# Substitutions in a nanobody against adenosylmethionine decarboxylase

The starting design was a nanobody (VHH) that sat across a helix, a short loop and the following strand of adenosylmethionine decarboxylase from Rhodobacterales. All structures described here, and the effects of all sequence changes, came from computation rather than measurement.

Target sequence: MDQFIPGTHLLIDHRGGKGMTDAALLEKVMRGAAEAAGATVLSAHFHSFPDRAGVTGVLLLAESHISVHTWPEHDYAAFDIFVCGEGTGKKAADYLARALLPDWTQIRAVQRNHFSHPVS

Starting nanobody: EVQLVESGGGVVQPGGSLRLSCAASGFTIDGLPLYWYRQAAGIERELIASISTDGDPHYVDSVKGRFTISRDNSENTMYLQMNSLRAEDTGLYYCATYAKRGTTLKLVWGQGTLVTVSS

Numbering runs sequentially along each chain and follows no antibody scheme. CDR3 lay alongside the target strand, with binder L105 and L107 forming main-chain hydrogen bonds to target T105 and D103, respectively. Binder R101 and K106 rested against target W104, while binder T103 and T104 met target Q106. Binder Y98 lay against target A97, P102 and T105 and hydrogen-bonded to the backbone of that proline. Outside CDR3, binder Y35 and L47 contacted R98 on the target helix, and framework residues Y37 and W109 covered L101 in the target loop.

Each variant was made from, and compared with, the best design up to that point, called the reference.

## Y98→I + L107→N

This pair of CDR3 substitutions was predicted to weaken binding greatly. The variant could not be placed reliably on the target. Isoleucine lacks the hydroxyl with which tyrosine could reach the backbone of target P102, and asparagine put a polar group where leucine had leaned on target D103. Either could have been responsible, and the starting design remained the reference.

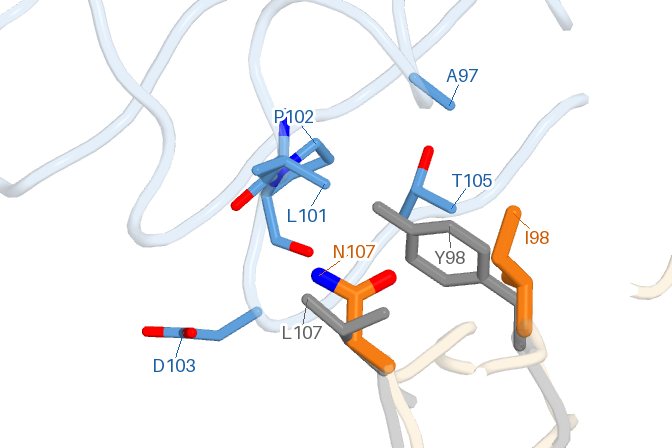
Y98→I + L107→N laid onto the earlier pose, with old side chains in gray, new ones in orange and target A97, L101, P102, D103 and T105 in blue. Only one of the repeated predictions is pictured each time, with dashes for its possible hydrogen bonds; the text follows the consensus of the predictions, so the two can differ.

## L105→S

Serine at this CDR3 position gave a predicted gain. The main-chain hydrogen bond to target T105 survived, although the leucine's packing was gone. Nearby, binder T103 gained a backbone hydrogen bond with target I107, and binder T104 traded packing on target Q106 for a hydrogen bond to it. T104 also reached target W104, which binder R101 left. The smaller side chain may have let CDR3 settle more comfortably along the strand. This variant became the reference.

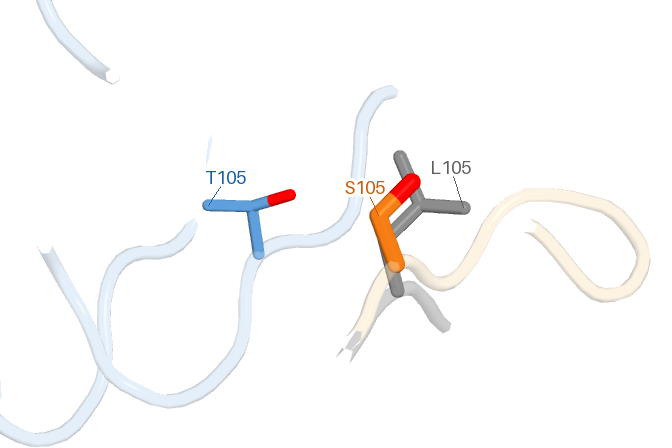
L105→S beside target T105.

## H58→D + T104→R

Changing CDR2 and CDR3 together was predicted to strengthen binding. Binder H58 had made no consistent contact, whereas D58 formed a salt bridge with target R98. Binder R104 gave up the threonine's hydrogen bond to target Q106 but lay against both target W104 and Q106. Binder R101 returned to the tryptophan, and the backbone bond to target I107 was lost. The new charge pair is an attractive explanation, but neither substitution was tested alone. Both were carried forward.

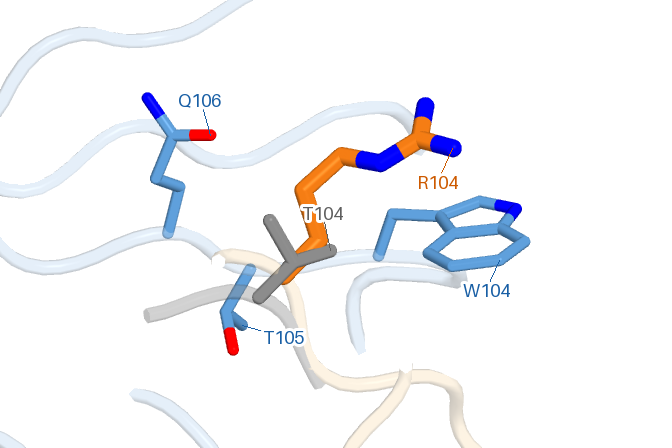
T104→R with target W104, T105 and Q106.

## S105→V

The valine variant was expected to be a much weaker binder. Serine had paired through its backbone with target T105, and with valine no dependable pose emerged. Size alone seems an insufficient reason, since the larger leucine had been accommodated in the starting design. Branching right next to the backbone may have crowded the paired strands. Serine stayed.

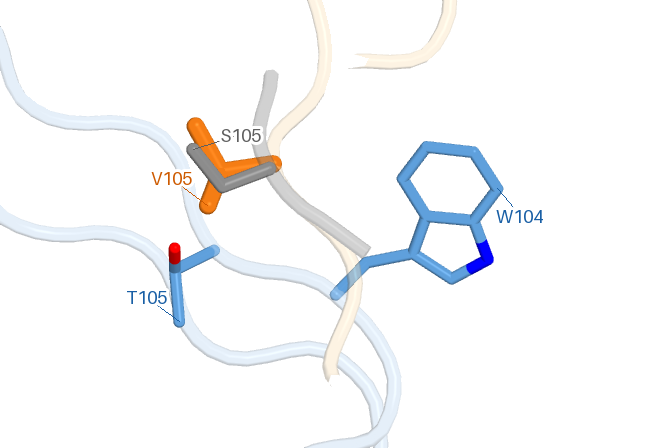
S105→V superimposed on the earlier pose, near target W104 and T105.

## Y35→F

Removing the hydroxyl from this CDR1 tyrosine brought a large predicted loss. Phenylalanine still rested against target R98, as tyrosine had, so the contacts did not explain the result. The hydroxyl may have suited the polar surface of the helix better than a bare ring did. The reference kept Y35.

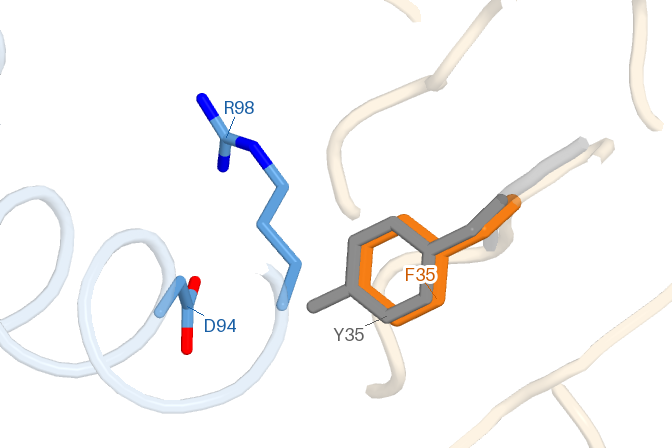
Y35→F with target D94 and R98.

## T103→H + L107→K

These CDR3 substitutions were predicted to weaken binding sharply and were not kept. In the reference, binder T103 hydrogen-bonded to target Q106, and binder L107 touched target L101 and D103 while pairing with the latter's backbone. The variant had no trustworthy pose. Lysine might look like a partner for target D103, but it also brought charge toward a hydrophobic contact. Its effect could not be separated from the histidine's.

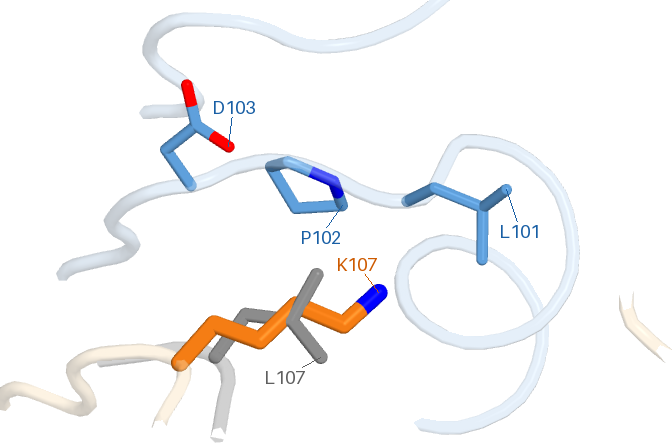
L107→K with target L101, P102 and D103.

## Y35→F + Y98→F

With both tyrosines changed to phenylalanine, the nanobody was expected to be a far weaker binder. The rings kept their packing partners, but binder F98 could not hydrogen-bond to the backbone of target A97 and P102, as Y98 did in the reference. Binder L47 also lost touch with target R98. Because Y35→F had been very costly alone, this variant did not establish what the Y98 hydroxyl was worth. Both tyrosines stayed.

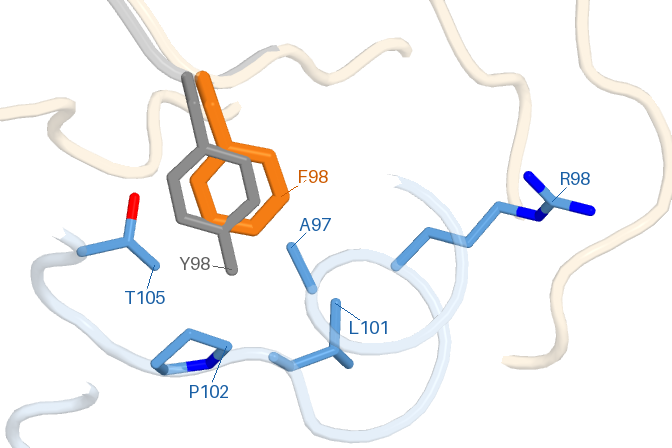
Y98→F among target A97, R98, L101, P102 and T105.

## P33→N + K106→P

A large predicted loss followed these changes in CDR1 and CDR3, and neither was adopted. Binder P33 had only grazed target K90 and D94, while binder K106 had lain against target W104. The variant found no convincing position on the target. Proline at 106 was the likelier culprit, since it removed a long side chain and constrained the backbone between the strand-pairing residues 105 and 107.

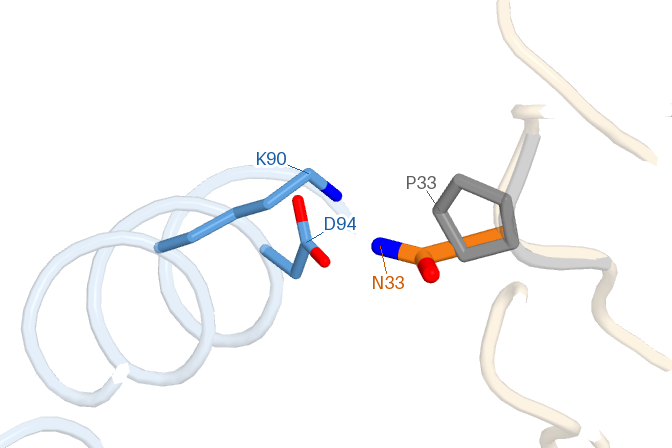
P33→N laid onto the earlier pose, near target K90 and D94.

## S50→T + R104→F

Predicted binding was essentially unchanged by this pair. In CDR2, T50 made fuller contact with target R98 than serine had, and in CDR3, F104 covered target W104 and Q106 just as arginine had. Binder position 104 may therefore not require a positive charge, although opposing effects could have cancelled. The reference stood.

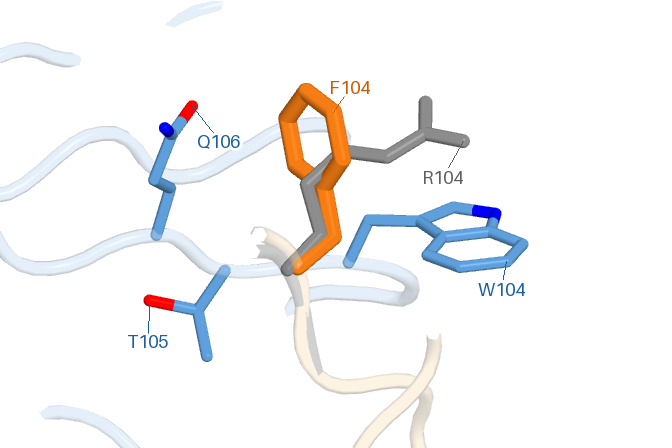
R104→F with target W104, T105 and Q106.

## P33→N + T53→D

This CDR1 and CDR2 variant was expected to be a stronger binder. Where proline had merely brushed the helix, N33 packed against target D94 and hydrogen-bonded to it, and binder Y35 now did the same. Binder D53 made no persistent contact, whereas threonine had lightly touched target K90.

The contacts suggested that the polar network around target D94 supplied the gain, though a longer-range contribution from the new aspartate could not be excluded. The result also pointed further toward K106→P as the trouble in the earlier pairing with P33→N. Both N33 and D53 entered the reference.

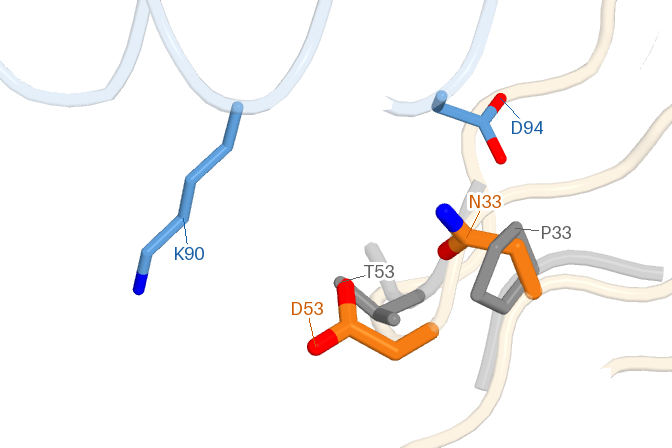
P33→N + T53→D with target K90 and D94.

## Y98→T + R104→W

Together, these CDR3 substitutions were predicted to weaken binding severely. The new binder tryptophan spread over target D13, R15, W104, T105 and Q106 and hydrogen-bonded to the last of these. However, the short T98 kept none of the tyrosine's contacts, and binder N33 and Y35 lost their hydrogen bonds to target D94. A wider footprint at one end apparently could not make up for losses at the centre and on the helix. The variant was set aside.

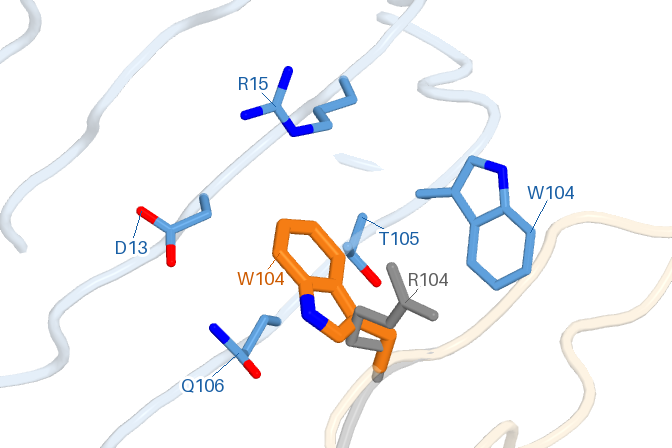
Binder R104→W with target D13, R15, W104, T105 and Q106.

## S50→P + D58→N

This CDR2 pair produced a large predicted loss, leaving the reference as it was. No reliable complex was obtained. Asparagine removed the charge that binder D58 had paired with target R98. Binder S50 had hardly touched that arginine, but proline there could have distorted the nanobody's own strand. The variant did not distinguish between these explanations.

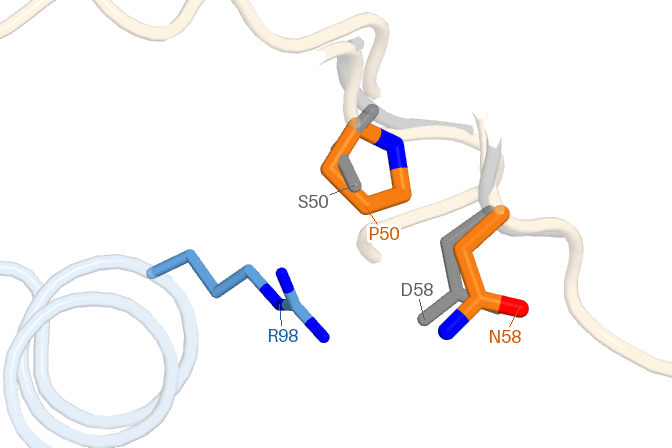
S50→P + D58→N overlaid on the earlier pose, beside target R98.

## Y98→I + R104→V

Placing branched aliphatic residues at these CDR3 positions was expected to give a much weaker binder. As in the other variant containing Y98→I, the pose was uncertain. Loss of the tyrosine's packing and hydrogen bonds was a plausible common cause, although valine also offered less reach than arginine toward target W104 and Q106. Neither change was retained.

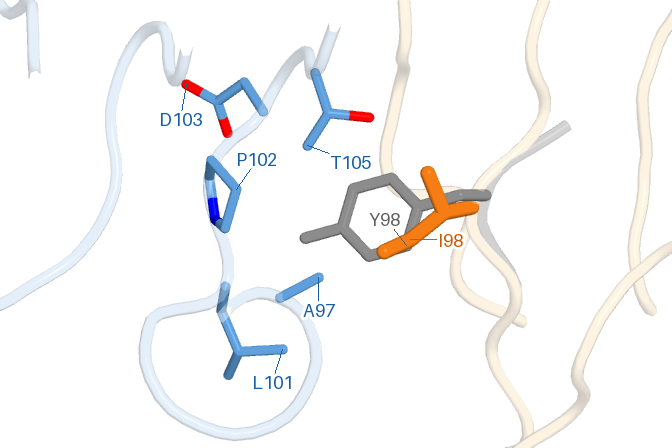
Y98→I laid onto the earlier pose, with target A97, L101, P102, D103 and T105.

## Y98→R

On its own, arginine at binder position 98 was predicted to weaken binding greatly. It preserved the hydrogen bonds to the backbone of target A97 and P102 but no longer packed against target T105. Binder R101 and R104 both came away from target W104, and new hydrogen bonds from CDR3 to target T105 and I107 did not compensate. Satisfying the target backbone thus seemed insufficient without the shape or neutrality of tyrosine, which stayed.

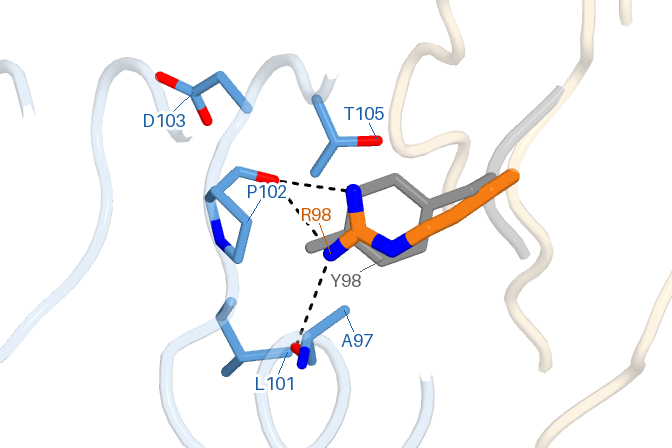
Binder Y98→R with target A97, L101, P102, D103 and T105.

## Y98→M

Methionine gave a predicted loss, though a milder one than arginine. It kept contact with target T105 but lost the packing and hydrogen bonds at target A97 and P102. Binder L107 picked up contact with that proline, while binder T103 lost its hydrogen bond to target Q106. A flexible, uncharged side chain may have replaced part of the ring's packing, but the reference was unchanged.

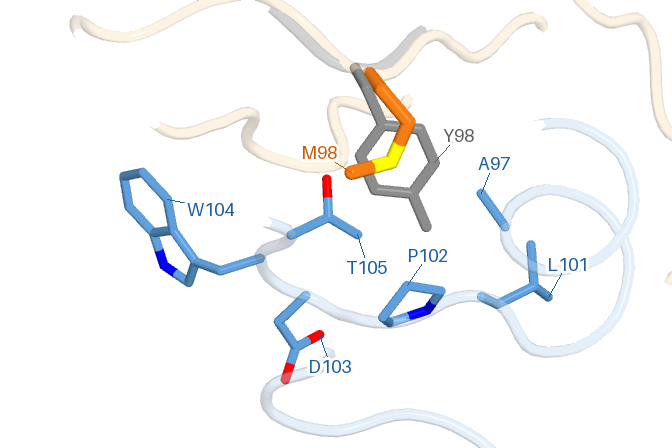
Y98→M with target A97, L101, P102, D103, W104 and T105.

## S105→M + K106→P

The variant with these adjacent CDR3 changes was expected to be a far weaker binder and was dropped. It could not be positioned with confidence. The original serine had paired with the backbone of target T105, and the lysine had rested on target W104. Proline again may have disrupted the pairing geometry, while methionine restored bulk where serine had outperformed leucine.

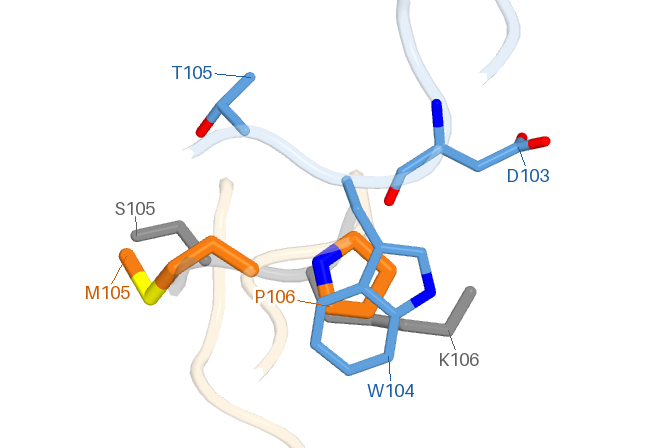
S105→M + K106→P superimposed on the earlier pose, with target D103, W104 and T105.

## R101→V + K106→D

Replacing both basic CDR3 residues led to a large predicted loss, with no well-defined pose. Their long side chains had lain against target W104, whose ring suits aliphatic stems and positive charges. Valine and aspartate are much shorter, and the aspartate may also have been repelled by target D103. Their separate effects were unresolved, and both original residues stayed.

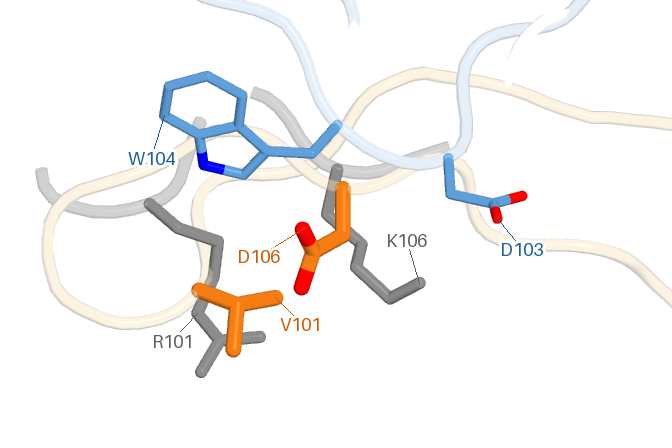
R101→V + K106→D with target D103 and W104.

## Y98→Q

Glutamine in place of this CDR3 tyrosine was predicted to weaken binding substantially, and it was not kept. It only skimmed target A97, P102 and T105. Binder T103 and R104 gained hydrogen bonds to target I107 and Q106, respectively, but binder Y35 left target D94 and binder D58 lost its salt bridge to target R98. This suggested that the tyrosine helped the nanobody engage helix and strand at once.

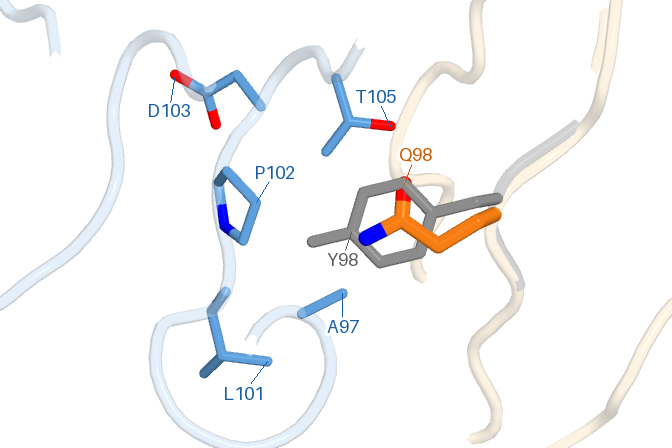
Y98→Q with target A97, L101, P102, D103 and T105.

## L105→S + H58→D + T104→R + P33→N + T53→D

The best design of the series carried these substitutions and was expected to be a much stronger binder than the start.

Final nanobody: EVQLVESGGGVVQPGGSLRLSCAASGFTIDGLNLYWYRQAAGIERELIASISDDGDPDYVDSVKGRFTISRDNSENTMYLQMNSLRAEDTGLYYCATYAKRGTRSKLVWGQGTLVTVSS

Its interface was confidently predicted. Alongside the CDR contacts, framework Y37 hydrogen-bonded to the backbone of target R98, and framework E44 formed a salt bridge with target K18.

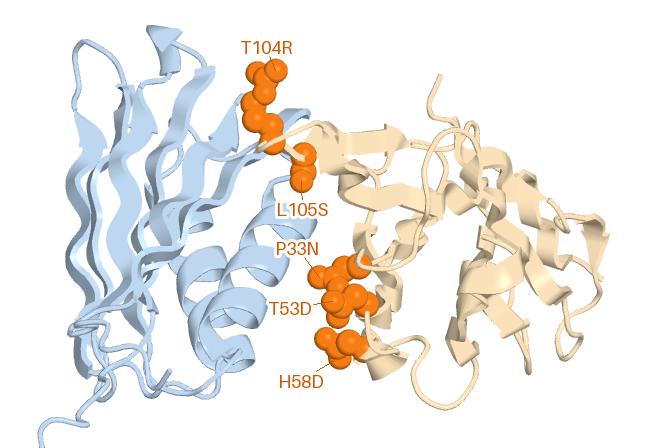
The whole final complex, with the target in pale blue, the binder in pale orange and side chains that differ from the start as orange spheres.

## What this target wants from a binder

The predictions favored tyrosine at binder position 98, where its ring met target A97, P102 and T105 and its hydroxyl could reach the target backbone. Every variant that replaced it fared worse. Along the target strand, they favored an extended CDR3 pairing through positions 105 and 107, with a small serine at 105, leucine at 107 and long basic residues at 101 and 106 against target W104. Binder position 104 appeared more permissive, with arginine and phenylalanine making similar contacts.

On the helix, the favored binder offered polar partners: N33 and Y35 for target D94, and an acidic D58 for target R98. N33 and D58 each arrived with another substitution, so their individual value remained an inference. Framework Y37 and W109 covered target L101, and L47 met target R98, but none was varied.

The predictions argued against removing the hydroxyl of binder Y35 or placing valine at 105. With less certainty, because the changes came in pairs, they also disfavored proline at 50 or 106, aspartate at 106, polar residues at 107 and loss of the charge at 58. Extra contacts along the strand did not pay when they came at the expense of binder Y98.